Engineer: The target is a CYTH domain-containing protein from Alphaproteobacteria: MRFEIERKFMVTDDRWREAATGARNLKDGLVGHFARGKVRVRRDEERAWLTVKGGRVDGGISRPEFEYEISPADAEAMLRNVCVGCLIEKTRYCVPHAGLIWEVDVFQGALAGIILAEVELTHEAQVFERPNWAGEEVTADLRFRQSTLLHLYGQSDRPVTLADVLALPRSDP

The starting minibinder is: MTLEEIIKEVMKEYKKSSYARYPDKEISKTMVREVDDKLTVLIIVSEPTGDFDDYILLTIKDGKLIKKEWFKGY

Structure prediction before any mutation:
């Protein structure tokens, strides 16, 4: 069983840029979501993937994740023709810190104004050093789920802002 | 109408709708926020994992439901 184990943080400080070592431009589309999982298409400048994600297991933060490389041509056709809702566009920066690789996502388009950081862990109890630019942890915050952000966009003619998200009822851990 | 009465009516509508992923489940969580003279209420119906939920977001002013938004968690 393959698992994704990640923690998520707000980013409201730009000091992470000094440590960034690379960037990828990502475009994501949701193919579908179901009671027990979702299917996503993603591409960057050169490669593309089809991903199946499950829900969290054992009351933790680990989620089953199955990812398969697909041709960029197929991914682009899927993004244009078989995804539901608005596509997600973001620049993902690789930001090393204290032996871990953080990913800082600067969203574009519909979610322009949102910046989130993620760190992938090897197990749920892993202790790690927080960089000084990482803000409040939002791993379990329903307001910061991609589905919530896309819903907020659908309610307006303008990109979603952090203020829009923070105005929602708090789902604090 | 009271908040409880509004929620009760909304849940009757939810359970009958084609939107409802979990028509036989009770509300999993209700979260409320008041800003100025409006209440924003988030109703969540989910499996135990909390990842693939039904969300109902209500905006209430002066005891009246003025907006209702249905969306999925994923």
């Amino acid at each position: 069983m393959r698992f994704e184990i990640e923690r998520k943080f707000m980013v409201t400080d730009d000091r992470w840029r000094e440590a960034a070592t690379g960037a990828r431009n990502l475009k994501d589309g949701l193919v579908g979501h179901f009671a027990r999982g979702k299917v996503r298409v993603r591409r960057d400048e050169e490669r593309a993937w089809l991903t199946v994600k499950g829900g969290r297991v054992d009351g933790g933060i680990s989620r089953p994740e199955f990812e398969y490389e697909i041709s960029p041509a197929d991914a682009e056709a899927m993004l244009r023709n078989v995804c539901v809702g608005c596509l997600i566009e973001k620049t993902r920066y690789c930001v090393p810190h204290a032996g871990l690789i953080w990913e800082v996502d600067v969203f574009q388009g519909a979610l322009a104004g949102i910046i989130l950081a993620e760190v992938e862990l090897t197990h749920e109890a892993q202790v790690f050093e927080r960089p000084n630019w990482a803000g409040e942890e939002v791993t379990a915050d329903l307001r910061f789920r991609q589905s919530t952000l896309l819903h907020l966009y659908g309610q307006s003619d303008r990109p979603v802002t952090l203020a829009d998200v923070l105005a929602l009822p708090r789902s604090d851990p | 109408m009271t908040l409880e009465e509004i929620i009760k009516e909304v849940m009757k509508e939810y359970k009958k709708s084609s939107y409802a992923r979990y028509p036989d489940k009770e509300i999993s969580k209700t979260m409320v926020r008041e800003v100025d003279d409006k209440l924003t209420v988030l109703i969540i119906v989910s499996e135990p994992t909390g990842d693939f939920d039904d969300y109902i977001l209500l905006t209430i002013k002066d005891g009246k439901l003025i907006k209702k938004e249905w969306f999925k968690g994923y």

Analyst: Every structure and binding outcome here is a computer prediction, not a measurement.

Engineer: The binder's loop residue Asp51 forms a salt bridge with target Arg56, touches Gly55 and hydrogen-bonds to Arg56 and Arg145. Say whether D51W raises predicted binding.

Analyst: It doesn't; it lowers it. No reliable pose emerges, but tryptophan cannot keep the salt bridge, and its bulk may fit poorly here.

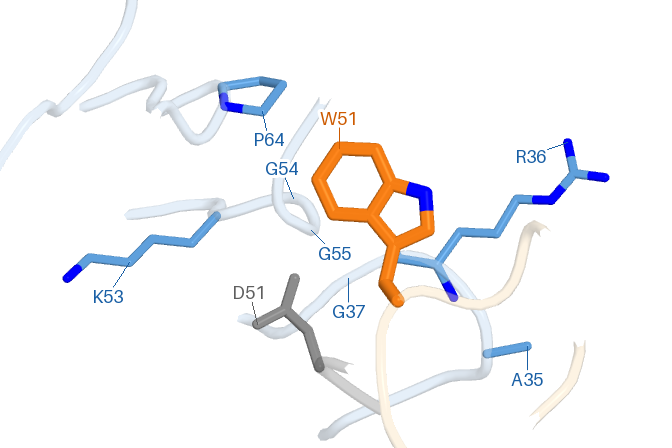
D51W overlaid on the earlier pose near target Arg36, Gly54 and Gly55, with the old side chain gray, the new one orange and target residues blue. In every panel, a dashed line is a polar contact in that particular model; the description keeps to bonds found in a majority of the models.

Engineer: Next door, binder Phe52 lies against target Ala35 through Lys38, plus Gly54 and Gly55. Should I expect F52S to boost binding?

Analyst: No, expect a decline. The new contacts are uncertain. Glycines leave backbone exposed for a flat ring to cover, and serine is probably too small for that job.

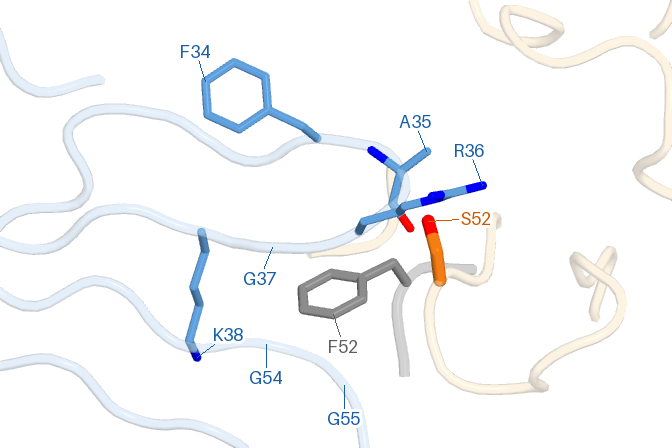
F52S overlaid on the earlier pose, beside target Gly37, Lys38, Gly54 and Gly55.

Engineer: F52N changes the same ring, while F71I replaces one on the binder's fourth strand that touches target Thr148 and His151. Is the double variant an upgrade or a downgrade?

Analyst: A predicted downgrade, so the starting design remains the current lead. The model cannot place this variant reliably, and losing either aromatic surface could be responsible.

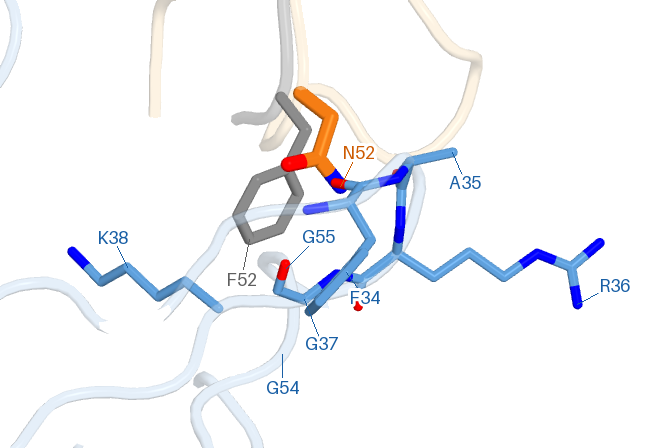
F52N overlaid on the earlier pose, near target Phe34 through Lys38.

Engineer: On the binder's first strand, Arg33 hydrogen-bonds to the backbone of target Leu166, touches Ala167 and Pro169, and sits near the like-charged Arg143. Tell me if R33K compromises binding.

Analyst: It doesn't; it strengthens predicted binding and joins the current lead. Lysine keeps the same charge and partners, so the contacts don't explain the gain.

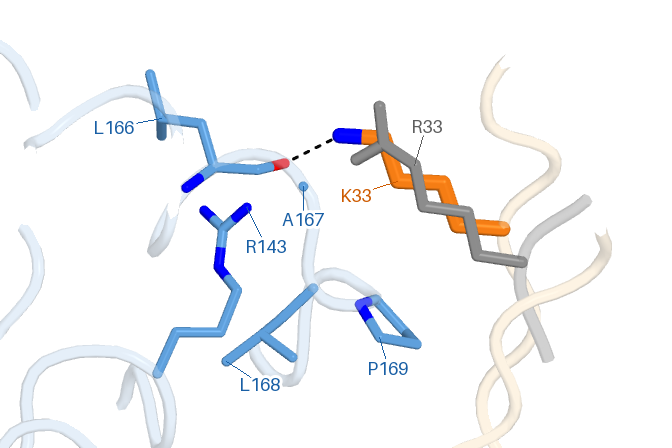
R33K with target Arg143, Leu166, Ala167 and Pro169.

Engineer: On that strand, binder Met31 rests on target Pro169, Arg170 and Ser171. Does the M31Q variant hold on more tightly?

Analyst: Seemingly not; its modelled grip stays similar, and methionine stays. Glutamine only grazes those residues, which suggests that close packing here contributes little.

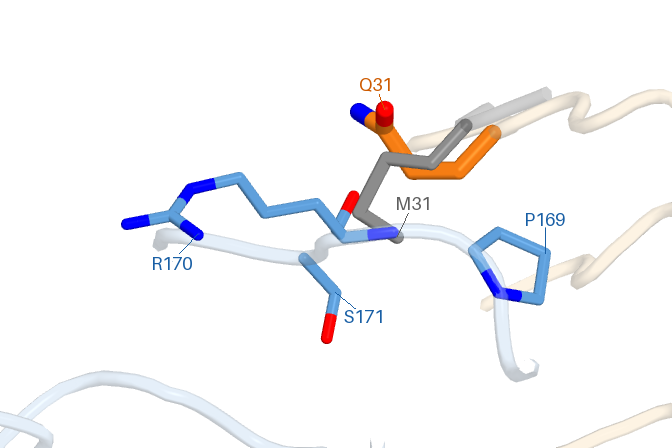
M31Q beside target Pro169, Arg170 and Ser171.

Engineer: Glu69, on the binder's fourth strand, hydrogen-bonds to target His151 and leans against it and Gln155. Would E69S be considered an affinity-maturing change?

Analyst: No, predicted affinity stays flat, so it isn't kept. Serine gives up the packing but retains the hydrogen bond, which may be enough. Elsewhere, binder Asp51 gains a salt bridge to target Arg36 and loses its bond to the Arg56 backbone.

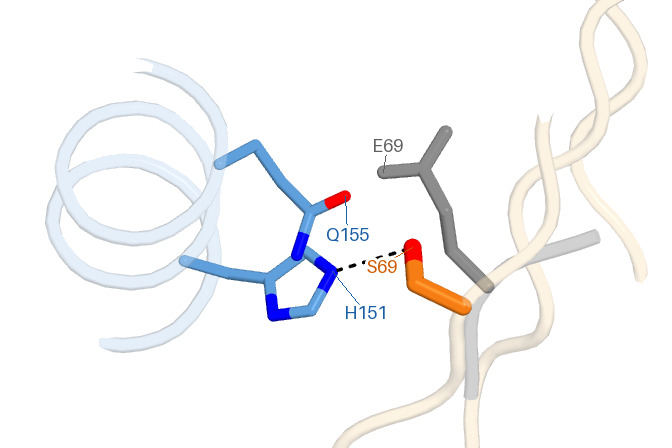
E69S with target His151 and Gln155.

Engineer: Ile44, on the binder's second strand, touches target Leu142, while binder Phe71 meets target Thr148 and His151. Say whether I44Q with F71Y raises binding.

Analyst: It doesn't; predicted binding falls sharply, with no dependable pose. Both changes add polar groups at packing sites, where burial may be costly, but this step cannot separate their effects.

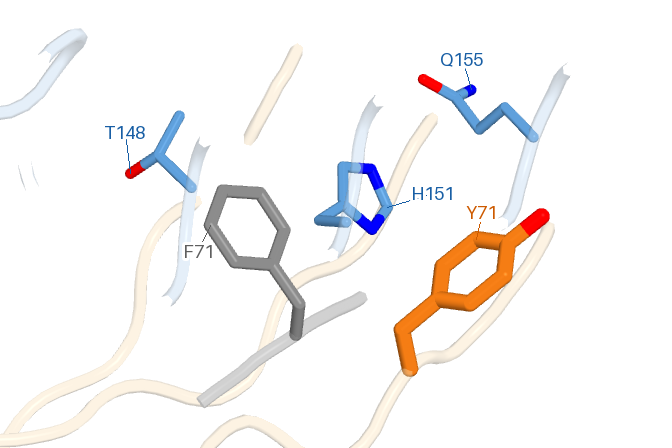
F71Y near target Thr148, His151 and Gln155.

Engineer: The binder's fourth-strand Lys72 rests against target His33. Should I expect K72R, combined with E69S opposite target His151, to boost binding?

Analyst: No, expect no change. Binder Arg72 still touches target His33, and the serine bonds to His151. One long, positive side chain apparently substitutes for another. Neither change is kept.

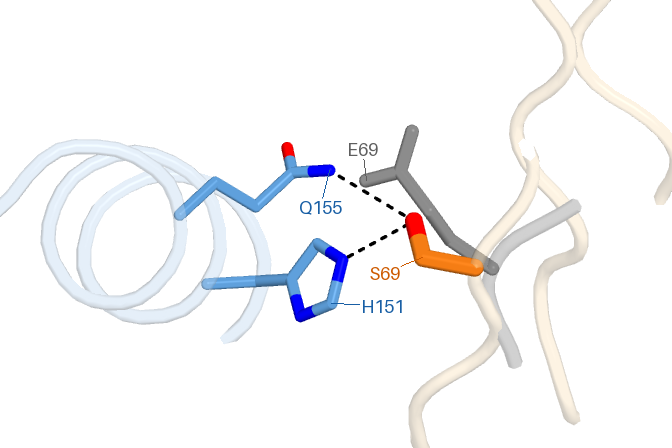
E69S facing target His151 and Gln155.

Engineer: Now pair E69S with K72F, replacing that same lysine beside target His33. For binding, is that an upgrade or a downgrade?

Analyst: Neither; the prediction is a sideways move, and the current lead stands. The serine again bonds to target His151, while the ring reaches both His33 and Phe34. A positive charge seems unnecessary at binder position 72.

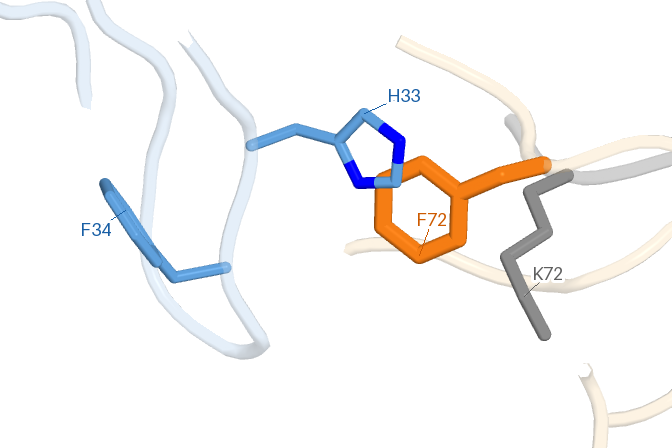
K72F beside target His33 and Phe34.

Engineer: At those same binder positions, facing target His151, Gln155 and His33, tell me if E69D with K72L compromises binding.

Analyst: Yes, predicted binding is severely compromised, and no trustworthy pose shows why. Aspartate might misplace its charge, or branched leucine might fit poorly against target His33. Tolerance of some substitutions need not extend to others.

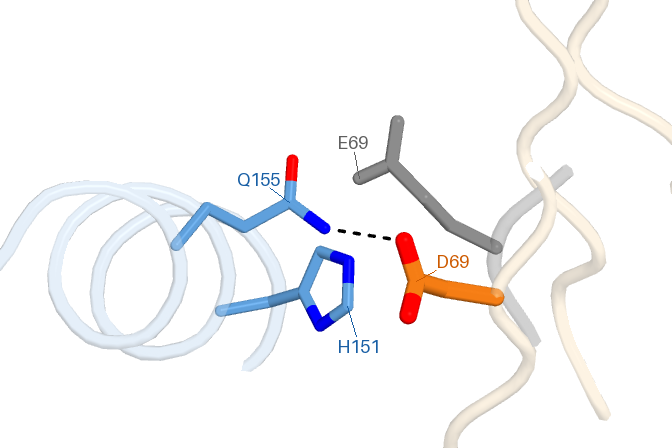
E69D near target His151 and Gln155.

Engineer: The binder's second-strand Thr40 touches target Pro169. Its third-strand Tyr55 contacts target Leu142 and hydrogen-bonds to Arg145. Does the variant with T40I and Y55N hold on more tightly?

Analyst: Seemingly yes, by the prediction, and both changes enter the current lead. Isoleucine may give target Pro169 a better nonpolar partner. Asparagine keeps the bond to target Arg145 while giving up Leu142. Either change, or both, could supply the gain.

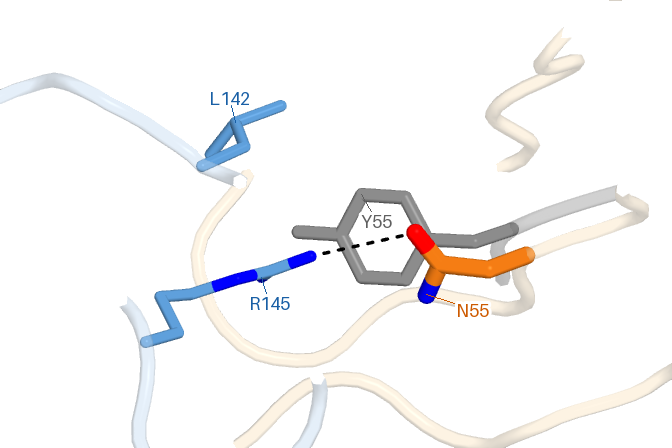
Y55N with target Leu142 and Arg145.

Engineer: The binder's terminal Tyr74 nestles against target Leu30, His33, Lys38 and Ser147. Would Y74S, together with F52N at the target's glycine-rich patch, count as affinity-maturing?

Analyst: No, the pair greatly erodes predicted affinity. The binding arrangement is unresolved, but trading two rings for small polar groups probably removes substantial packing.

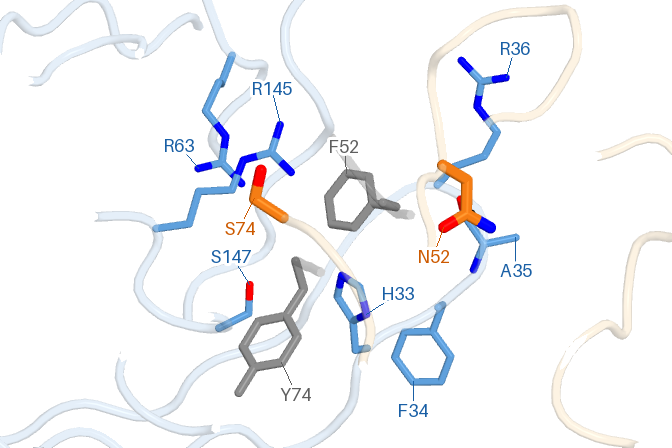
F52N and Y74S with target His33, Ala35, Arg36 and Ser147.

Engineer: The binder's first-strand Lys29 only brushes target Ser171. Say whether K29Y raises binding when F52N also replaces the ring over the target's glycines.

Analyst: It doesn't; the pair lowers predicted binding steeply, and the binder shifts. The tyrosine meets target Leu142 and Asp172, while the asparagine scarcely reaches Ala35 and Gly55. Losing binder Phe52 is a plausible cause, given F52S, though K29Y may contribute.

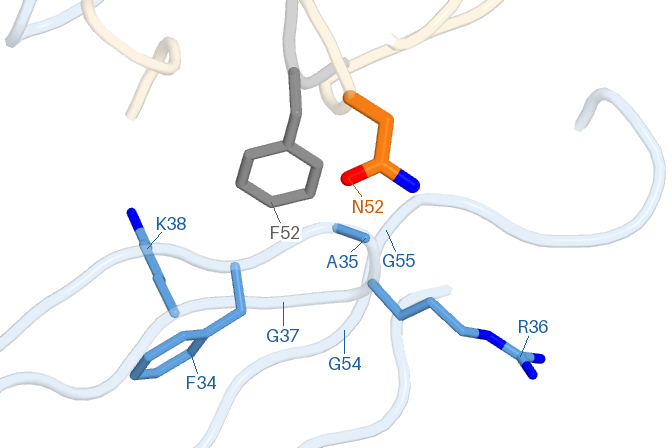
F52N near target Ala35, Gly37 and Gly55.

Engineer: Binder Lys33 bonds to the backbone of target Leu166 and touches Ala167 and Pro169. Gly73, on the binder's fourth strand, skims target Arg145 and Ser147. Should I expect K33I with G73Y to boost binding?

Analyst: No, expect a large decline. No convincing complex emerges. Isoleucine's side chain cannot donate that hydrogen bond, and tyrosine may crowd a space that suits glycine.

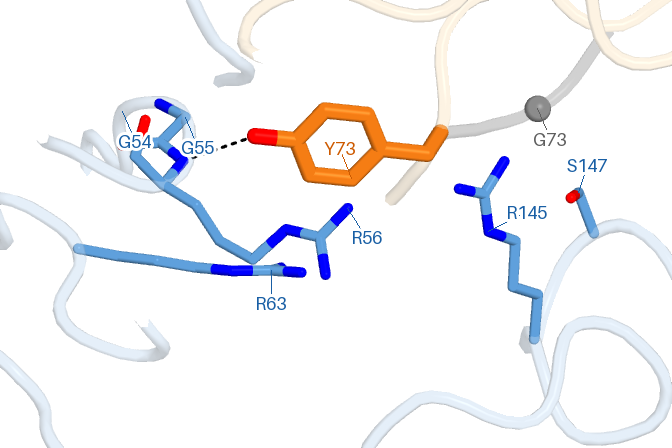
G73Y among target Arg56, Arg63, Arg145 and Ser147.

Engineer: Return to binder Glu69, with its hydrogen bond to target His151. Is E69R alone an upgrade or a downgrade?

Analyst: A major predicted downgrade. Arginine still touches target His151 and Gln155, but its hydrogen bond moves to Gln155. Since serine is tolerated, the likely trouble is the lost His151 bond or the added positive charge and bulk. Binder Arg21 also loses a bond to target His33, but that happens harmlessly with E69S.

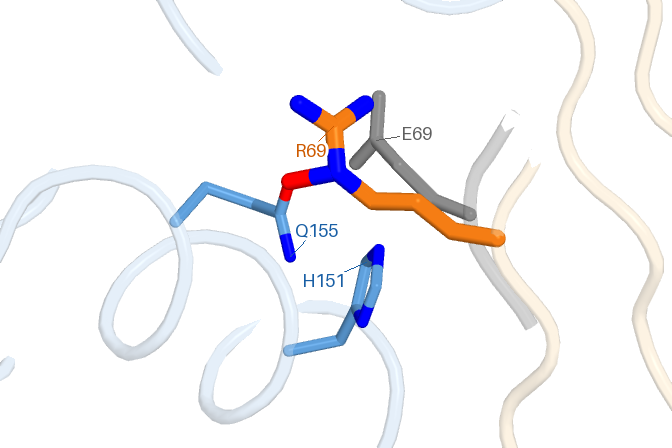
E69R beside target His151 and Gln155.

Engineer: The binder's second-strand Leu42 touches target Pro169, and its third-strand Asp53 forms a salt bridge with target Arg145. Tell me if L42W with D53N compromises binding.

Analyst: It doesn't; predicted binding strengthens greatly, and this becomes the current lead. Tryptophan spans target Leu142, Arg143, Thr148, Leu168 and Pro169, while asparagine holds Arg145 through a hydrogen bond. Binder Arg21 also gains bonds to the backbone of target His33 and Phe34. Broader coverage of a largely nonpolar patch is a plausible reason, although neither change is tested alone.

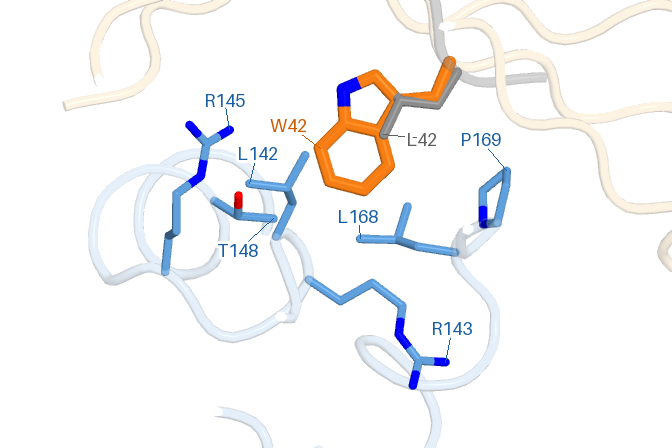
L42W among target Leu142, Arg143, Thr148, Leu168 and Pro169.

Engineer: Binder Trp42 now covers that patch, and binder Ile40 adjoins target Pro169. Does the variant with I40F and W42D hold on more tightly?

Analyst: Seemingly not; its modelled grip loosens drastically, leaving its placement uncertain. Aspartate probably sacrifices the ring's packing and puts a charge beside leucines, and phenylalanine may add crowding.

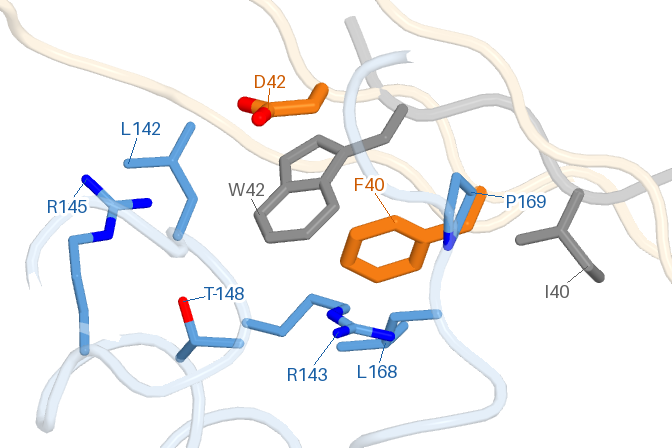
W42D and I40F overlaid on the earlier pose, near target Leu142, Leu168 and Pro169.

Engineer: Which design comes out best overall?

Analyst: The one carrying R33K, T40I, L42W, D53N and Y55N, predicted to bind far better than the start: MTLEEIIKEVMKEYKKSSYARYPDKEISKTMVKEVDDKLIVWIIVSEPTGDFNDNILLTIKDGKLIKKEWFKGY

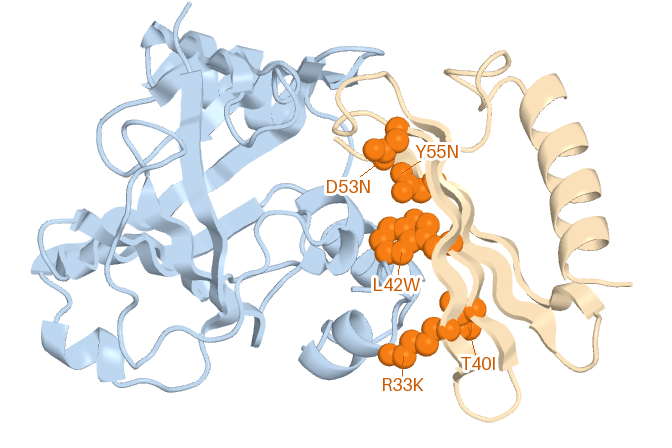
The whole final complex, with the target pale blue, the binder pale orange and side chains that differ from the start as orange spheres.

Engineer: What does this target want from a binder?

Analyst: The predictions favor aromatic cover. Binder Trp42 lies across target Leu142, Leu168 and Pro169, and binder Phe52 covers the glycine-rich patch. Binder Phe71 meets target Thr148 and His151, and binder Tyr74 sits by target Leu30 and His33. Among these rings, only Phe52 is tested by a single change.

Around them, the favored binder has acidic Asp51 for target Arg56 and Arg63, Lys33 for the backbone of target Leu166, and glutamate or serine at position 69 to bond with target His151. Paired changes also support nonpolar Ile40 against target Pro169, and neutral hydrogen-bonding asparagines at binder positions 53 and 55 for target Arg145. Binder positions 31 and 72 allow some variation.

The predictions argue against replacing the binder's rings at 42, 52 and 74 with small polar residues, or putting tryptophan at 51 or arginine at 69. They also disfavor the pairs I44Q with F71Y, E69D with K72L, and K33I with G73Y.